The target is the bacterial large ribosomal subunit protein uL24.

Target sequence: MAGIRKNDQVVVIAGRDKGKIGRVLRVFPGEDRVVVEKVSMVKRHTKPSAKNRQGGIIDKESSIHISNVMLLDPKSSERTRIGSKMADGKKIRVARKSGQAIDAKK

Starting nanobody (VHH) binder, numbered sequentially along the chain: EVQLVESGGGLVQPGRSLTLSCAASGFTIDNYLMGWYRQAPGKQRELVAAINPVRTNYADSVKGRFTISRDNAKNSIYLQMNSLRPEDTALYYCAARDLVERLTYWGQGTQVTVSS

Predicted structure:
Amino acid sequence: MAGIRKNDQVVVIAGRDKGKIGRVLRVFPGEDRVVVEKVSMVKRHTKPSAKNRQGGIIDKESSIHISNVMLLDPKSSERTRIGSKMADGKKIRVARKSGQAIDAKK
Amino acid sequence: EVQLVESGGGLVQPGRSLTLSCAASGFTIDNYLMGWYRQAPGKQRELVAAINPVRTNYADSVKGRFTISRDNAKNSIYLQMNSLRPEDTALYYCAARDLVERLTYWGQGTQVTVSS
Repeated sequence: MAGIRKNDQVVVIAGRDKGKIGRVLRVFPGEDRVVVEKVSMVKRHTKPSAKNRQGGIIDKESSIHISNVMLLDPKSSERTRIGSKMADGKKIRVARKSGQAIDAKK
Repeated sequence: EVQLVESGGGLVQPGRSLTLSCAASGFTIDNYLMGWYRQAPGKQRELVAAINPVRTNYADSVKGRFTISRDNAKNSIYLQMNSLRPEDTALYYCAARDLVERLTYWGQGTQVTVSS
């Protein structure tokens, strides 16, 4: 597993959206796929509903394979591989080169 | 051809403010890690501030005093430098980091001198 989680900031490194930077909106771990904000936009036909009586076409993110993204270091914003270390008895994710904790509390 | 052109440097008194500009050409800044670096004589080039579509970050020495911003329509970034100190004296460079190719493009630099 690549270790990408919801709310990570990533850069797309391959595919048609190569170069785009966005926040991970959703992870499908069993499928090795992620949804990234404003990445892999597709049009969806919406059906009429109580909230949208007319329906219509909206832009929506589709999933991409997680091999197409890399995490951005929380401090430097450089792309990085994900490592781990033990902190306070728990395994935490770190940016591999810098050692910066990825999940630092805000 | 990729070019970064800095402007706005000059001589200013301590405590005053200065705004640097960097105009990019040959690429769009939208999804680049854009940044300001500085180099004082005899010192290594150091990061001052960086910006991408999702976050900004700053060197500890400038936090609260400097603000980086971007204007995608003008394909430009800016550095607002407030409460300038003599130790901010340096040649300031605009940089664009292509995170896919891991290449950094540099401008020629603009001099900022903070002196009485």

All structures and binding outcomes here are computational predictions, not measurements.

## Candidate 1

The binder mutations Asn31Leu and Leu99Trp give a large predicted loss. In the parent sequence, Asn31 in CDR1 rests against target Gly19 and Lys20 and hydrogen-bonds to the backbone of target Ile21. Binder Leu99, in CDR3, sits among target Val11, Ile21, Leu72 and Glu78. Tryptophan may be too bulky for this mostly hydrophobic patch, but the candidate has no reliable structure to confirm that. The starting design remains the parent sequence.

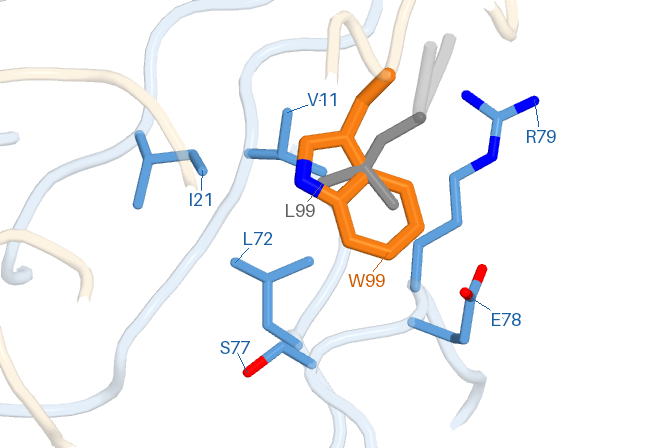
Binder Leu99Trp, with the old side chain in gray and the new in orange, among target Val11, Ile21, Leu72 and Glu78 in blue. Dashes in these pictures mark polar contacts in a single prediction; a bond that most other predictions lack is treated as absent in the text.

## Candidate 2

Arg55Ser and Asn57Arg, both in CDR2, are predicted to stabilize the complex. Binder Arg55 hydrogen-bonds to target Gln9 and the backbone of target Asp73 and Pro74, whereas the short serine only grazes Gln9. The new Arg57 keeps the asparagine's hydrogen bond to the backbone of target Lys75. Since contacts are mainly lost, they do not explain the gain. Both mutations enter the parent sequence.

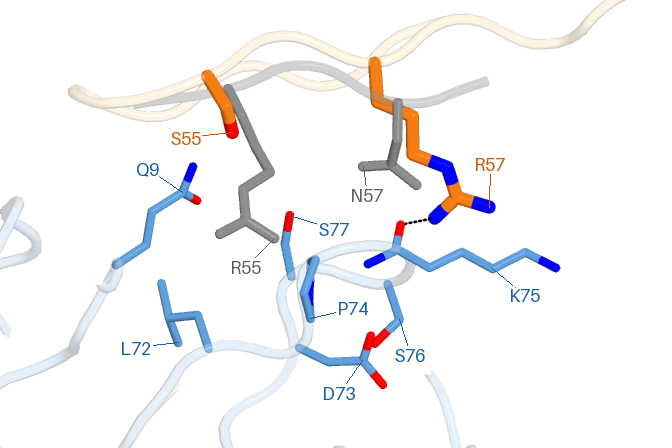
Binder Arg55Ser and Asn57Arg beside target Gln9, Asp73, Pro74 and Lys75.

## Candidate 3

Asn31Tyr with Leu99Asp is predicted to destabilize the complex greatly, and no dependable binding arrangement emerges. Aspartate would put a negative charge where leucine meets the target's hydrophobic Ile21 and Leu72 and its acidic Glu78. Burying a charge beside a like charge is probably costly, though the large ring at binder position 31 may also contribute. Neither mutation is kept.

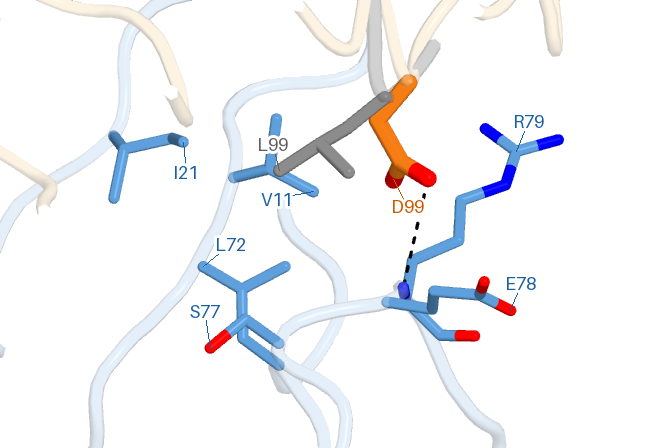
Binder Leu99Asp among target Ile21, Leu72, Glu78 and Arg79.

## Candidate 4

Two CDR1 mutations, Asn31Ser and Leu33His, leave predicted binding essentially unchanged. Ser31 keeps contact with target Lys20, loses target Gly19 and forms a backbone-to-backbone hydrogen bond with target Ile21. Where binder Leu33 leans on target Ser77, histidine only brushes that residue and Ile21. Binder Leu99 also picks up target Val11. These small changes plausibly cancel, and the parent sequence stands.

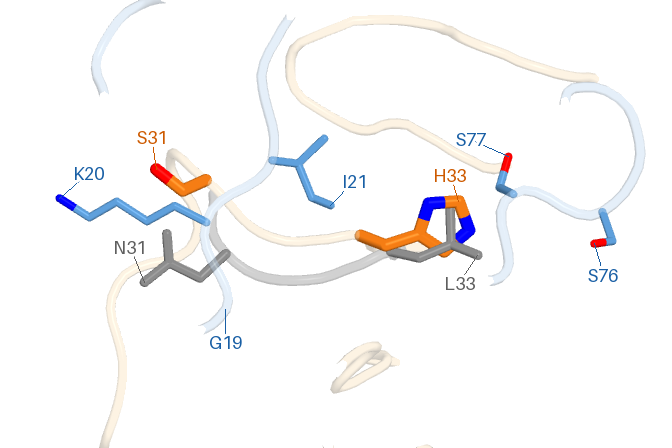
Binder Asn31Ser and Leu33His near target Gly19, Lys20, Ile21 and Ser77.

## Candidate 5

Combining Arg57Thr and Arg97Gly brings a large predicted loss, and the binder cannot be placed with confidence. In the parent sequence, Arg57 reaches the backbone of target Lys75, while Arg97 in CDR3 forms a salt bridge with target Glu78. Glycine cannot supply that charge and may loosen the loop, and threonine may fall short of the target backbone. Either could be responsible, and both are dropped.

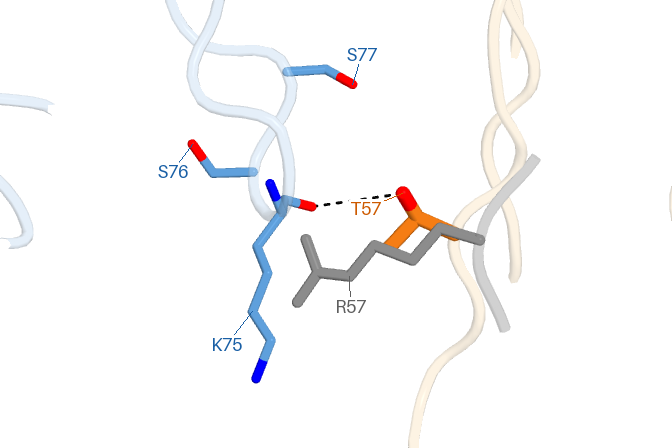
Binder Arg57Thr next to target Lys75, Ser76 and Ser77.

## Candidate 6

Pro53Tyr and Val100Gln are predicted to destabilize the complex severely. Binder Pro53, in CDR2, lies against target Ile21. Binder Val100, in CDR3, touches target Lys18 and bonds through its backbone to target Arg79. Replacing a rigid proline and a compact hydrophobic residue could disturb both loops, although the modelled complex is too uncertain to show how. The parent sequence is retained.

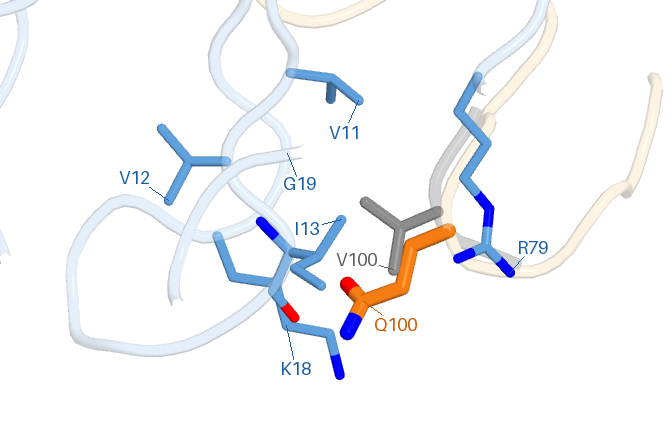
Binder Val100Gln, laid onto the parent sequence's pose, near target Ile13, Lys18 and Arg79.

## Candidate 7

For Val54Leu with Leu99Tyr, the result is a predicted loss. In CDR2, Leu54 keeps the valine's contacts with target Gln9 and Gly22 but trades target Arg23 for Ile21. Binder Tyr99 still occupies the hydrophobic patch and hydrogen-bonds to the backbone of target Ser77. However, it loses the leucine's contact with target Glu78 and its backbone bond to target Arg79, which suggests that the ring seats CDR3 less well. Neither mutation carries forward.

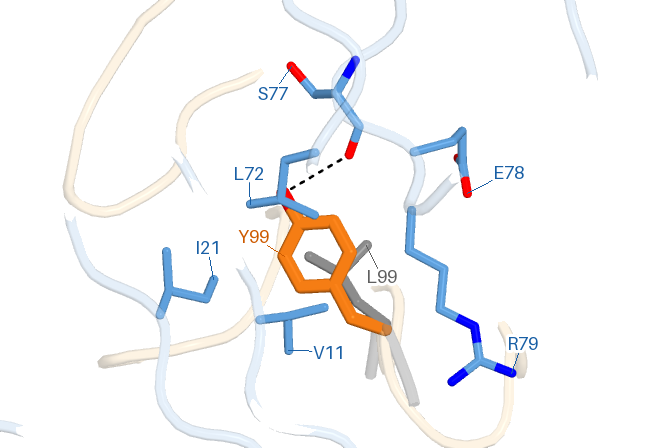
Binder Leu99Tyr among target Val11, Ile21, Leu72, Ser77 and Arg79.

## Candidate 8

Leu99Trp and Val100Tyr produce a large predicted loss, with no trustworthy structure. In the parent sequence, these adjacent aliphatic residues both make backbone hydrogen bonds to target Arg79. Two aromatic rings may keep the loop from approaching so closely, a reading consistent with the earlier aromatic substitutions at binder position 99. The pair is discarded.

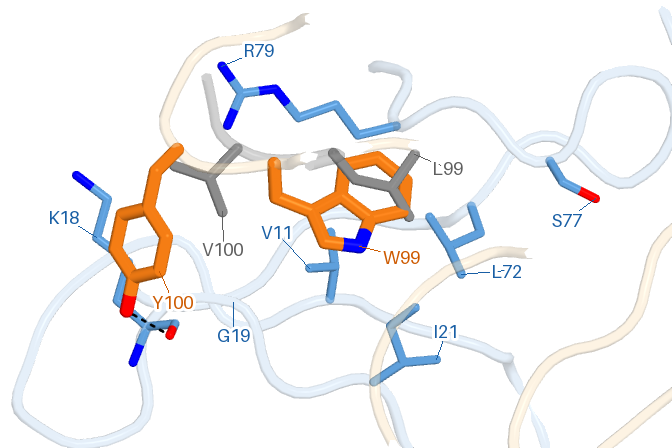
Binder Leu99Trp and Val100Tyr facing target Lys18, Ile21, Leu72 and Arg79.

## Candidate 9

Val54Ile and Val100Trp are predicted to destabilize the complex sharply, leaving the binder's position unresolved. Isoleucine adds only one carbon where binder Val54 meets target Gln9, Gly22 and Arg23. Tryptophan adds far more volume near target Lys18, so crowding there is a reasonable but unconfirmed explanation. The parent sequence stays the same.

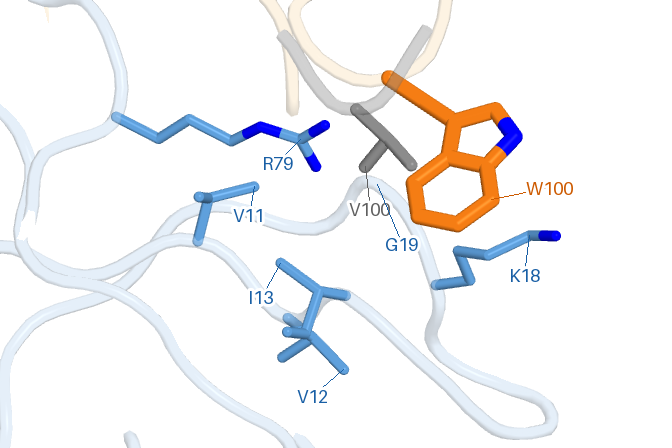
Binder Val100Trp near target Ile13, Lys18, Gly19 and Arg79.

## Candidate 10

Pairing Asn31Gly with Asn52Tyr leads to a large predicted loss. Glycine removes the side chain next to target Gly19 and Lys20 and makes CDR1 more flexible. In CDR2, tyrosine needs much more room than the asparagine that touches target Ile21. With no credible complex to inspect, both remain possible causes. Neither mutation is adopted.

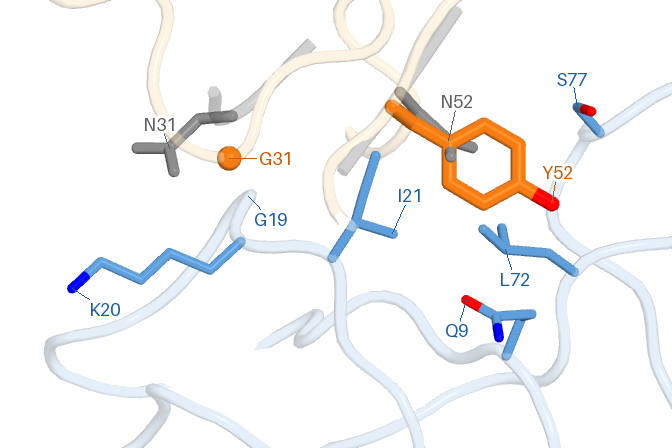
Binder Asn52Tyr and Asn31Gly with target Gln9, Gly19, Lys20 and Ile21.

## Candidate 11

Asp30Asn and Asn52Leu yield a predicted gain. Binder Asp30, in CDR1, has no steady target contact, and its replacement only skims target Ile21. Binder position 52 shifts from target Ile21 to Gln9. Elsewhere, binder Arg97 adds packing against target Glu78, while binder Val54 and Val100 lose target Gly22 and Lys18, respectively. Leucine is close to asparagine in size and easier to bury, which may help, but its effect is not isolated. Both mutations join the parent sequence.

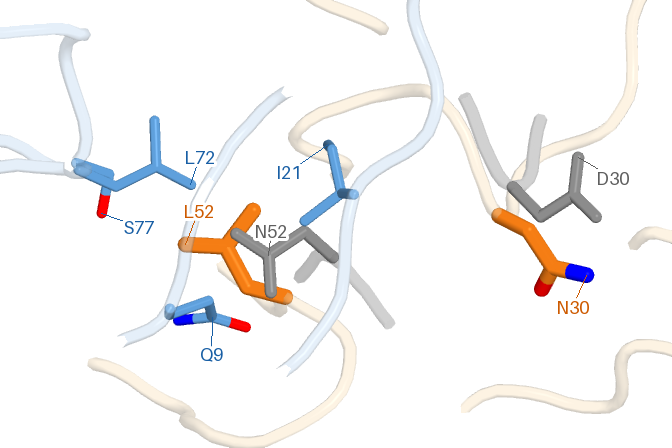
Binder Asn52Leu and Asp30Asn with target Gln9, Ile21, Leu72 and Ser77.

## Candidate 12

With Val54Ala and Arg102Phe, the predicted loss is large and the binding geometry uncertain. Alanine offers less surface than valine to target Gln9 and Arg23. Binder Arg102, in CDR3, lies against target Arg79 and hydrogen-bonds to its backbone despite their like charges. Phenylalanine removes the repulsion, but its side chain cannot make that bond, which may be a poor exchange. Both mutations are set aside.

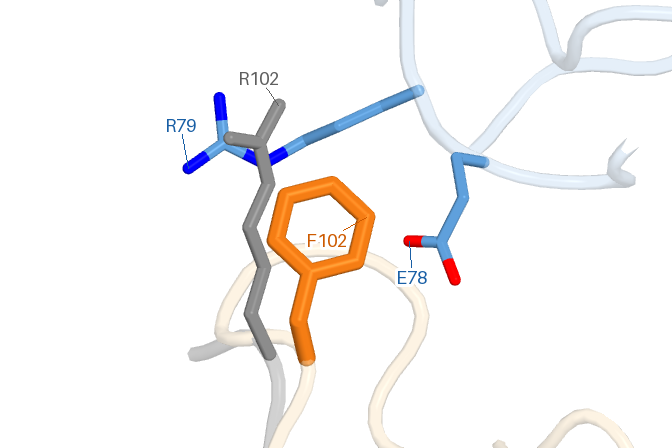
Binder Arg102Phe, superimposed on the parent sequence's pose, beside target Glu78 and Arg79.

## Candidate 13

Arg57Tyr and Arg97Asn are predicted to destabilize the complex strongly, and no reliable structure results. As in candidate 5, the binder gives up the arginines that engage the target's Lys75 backbone and Glu78 side chain. Asparagine at binder position 57 supports an interface in the starting design, so losing the Arg97 salt bridge seems the likelier cause, although it is not tested alone. The parent sequence keeps both arginines.

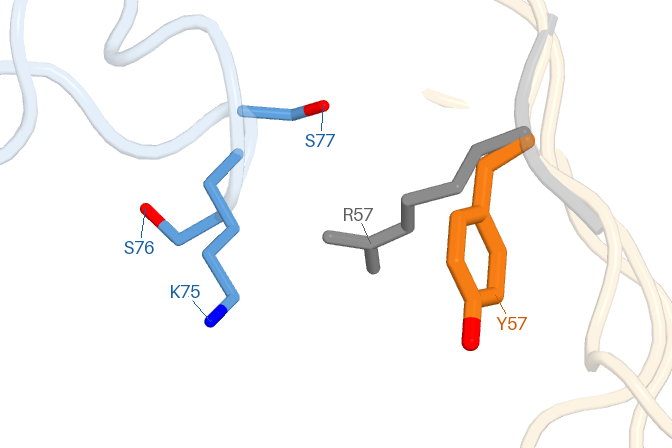
Binder Arg57Tyr, overlaid on the parent sequence's pose, near target Lys75, Ser76 and Ser77.

## Candidate 14

Leu52Tyr together with Val54Trp gives a large predicted loss. Tyr52 leaves target Gln9 and hydrogen-bonds to target Ser77, while Trp54 spreads over target Gln9, Ile21, Gly22 and Leu72. Meanwhile, binder Leu33 loses target Ser77, binder Ser55 loses a hydrogen bond to target Gln9, and binder Arg97 no longer packs against target Glu78. The large rings appear to make their contacts at the expense of the rest of the interface. Neither is retained.

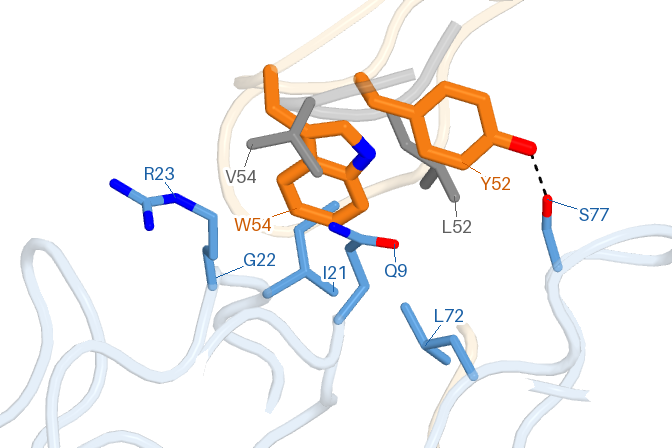
Binder Val54Trp and Leu52Tyr against target Gln9, Ile21, Gly22, Leu72 and Ser77.

## Candidate 15

Val54His and Arg102His are predicted to destabilize the complex. His54 preserves the valine's packing with target Gln9 and Arg23, hydrogen-bonds to target Arg23 and Glu37, and bonds through its backbone to Gln9. Binder His102 hydrogen-bonds to target Arg79 but lacks the arginine's packing and its bond to that residue's backbone. The cost at position 102 may outweigh the new bonds at position 54. The parent sequence is unchanged.

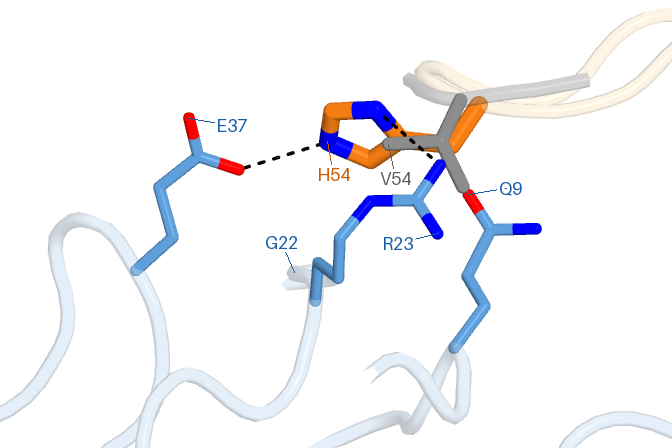
Binder Val54His among target Gln9, Gly22, Arg23 and Glu37.

## Candidate 16

Leu52Asn and Arg102Glu are together predicted to be about neutral. The charge reversal lets binder Glu102 form salt bridges with target Arg79 and Lys97, though it also lies near the acidic target Glu78. The restored Asn52 moves from target Gln9 back to Ile21, and binder Ser55 and Leu99 lose their hydrogen bonds to target Gln9 and Arg79, respectively. Gains and losses may offset each other, and neither mutation is carried forward.

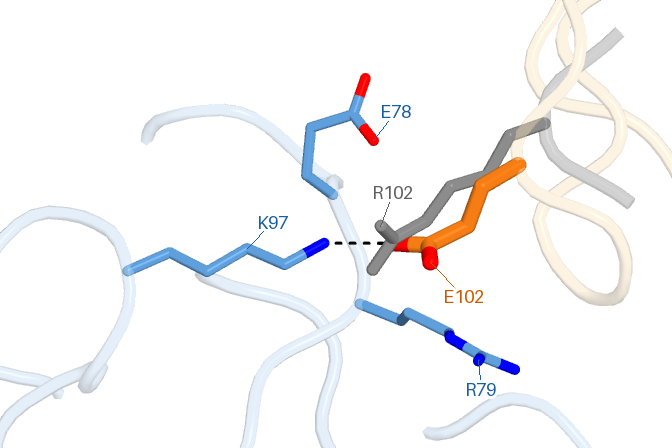
Binder Arg102Glu beside target Glu78, Arg79 and Lys97.

## Candidate 17

Leu33Ile and Val100Ile result in a large predicted loss, with no well-defined complex. In the parent sequence, Leu33 touches target Ser77, and Val100 now sits against target Ile13 while its backbone bonds to target Arg79. Both substitutions preserve hydrophobic character, so these contacts do not readily explain the size of the effect. One or both sites may be sensitive to side-chain shape. The pair is dropped.

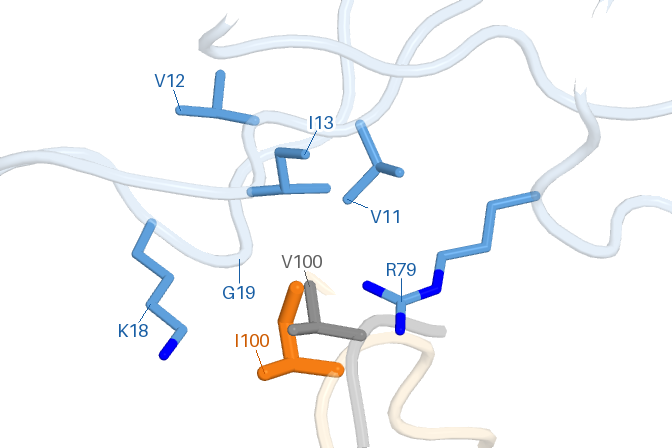
Binder Val100Ile near target Val11, Ile13, Lys18 and Arg79.

## Candidate 18

Thr28Asp and Val54His give a predicted gain. Binder position 28, in CDR1, makes no steady target contact before or after. His54 again packs with target Gln9 and Arg23, adding a backbone hydrogen bond to Gln9 and a hydrogen bond to target Glu37. Binder Leu52, Arg57 and Val100 also gain contacts with target Ser77, Ser76 and Lys18, respectively.

Candidate 15 has the same parent sequence and the same His54 but replaces Arg102. The contrast suggests that His54 suits this polar site and that Arg102His is costly, although Asp28 could contribute indirectly. Both new mutations are kept.

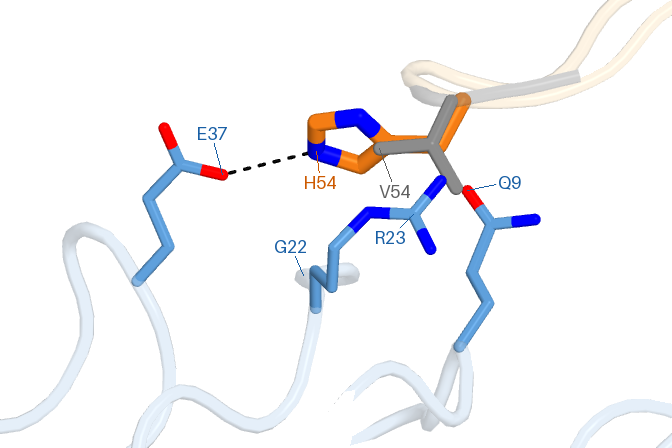
Binder Val54His with target Gln9, Gly22, Arg23 and Glu37 around it.

## What the predictions favor

Candidate 18 is the best design overall, with a confidently modelled interface and a large predicted gain over the start. It carries Thr28Asp, Asp30Asn, Asn52Leu, Val54His, Arg55Ser and Asn57Arg.

Final sequence: EVQLVESGGGLVQPGRSLTLSCAASGFDINNYLMGWYRQAPGKQRELVAAILPHSTRYADSVKGRFTISRDNAKNSIYLQMNSLRPEDTALYYCAARDLVERLTYWGQGTQVTVSS

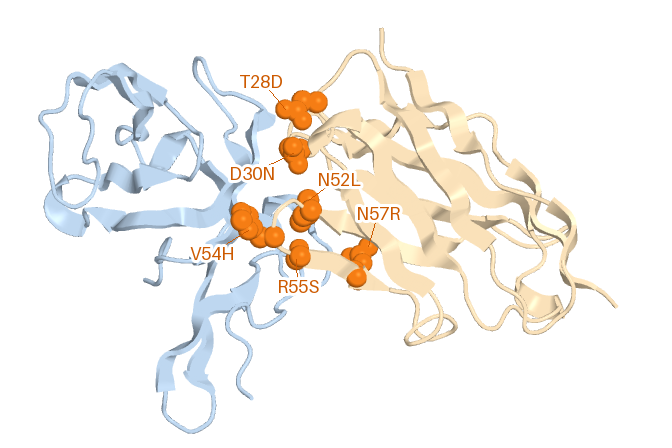
The final complex, with the target in pale blue, the binder in pale orange and the side chains that differ from the start as orange spheres.

In CDR3, the predictions favor preserving the original fit. Binder position 97 calls for a positive charge opposite target Glu78. Positions 99 and 100 suit compact aliphatic residues, leucine against target Leu72 and Glu78 and valine against target Ile13 and Lys18, with both backbones bonded to target Arg79. Binder Glu101 pairs with target Lys18. Binder position 102 favors a flexible, charged side chain that lies against target Arg79, either arginine or possibly glutamate.

CDR2 offers more room for change, and every predicted gain includes a mutation there. The favored combination has Leu52 against target Gln9, Leu72 and Ser77, Pro53 on target Ile21, and His54 reaching target Glu37. A small Ser55 bonds to target Gln9, and a long Arg57 bonds to the target backbone at Lys75 and Ser76. In CDR1, Asn31 rests on target Gly19 and Lys20 and Leu33 on target Ser77, with serine and histidine tolerated as a pair.

The predictions disfavor candidates with large aromatic residues at binder positions 52, 99 or 100, a negative charge at 99, or both Arg57 and Arg97 removed. Even conservative changes at 33 and 100 together bring a large predicted loss. Because every candidate changes two residues, these preferences are inferences, but they point toward moderately sized hydrophobic side chains on the target's nonpolar patch, surrounded by well-matched charges and hydrogen bonds.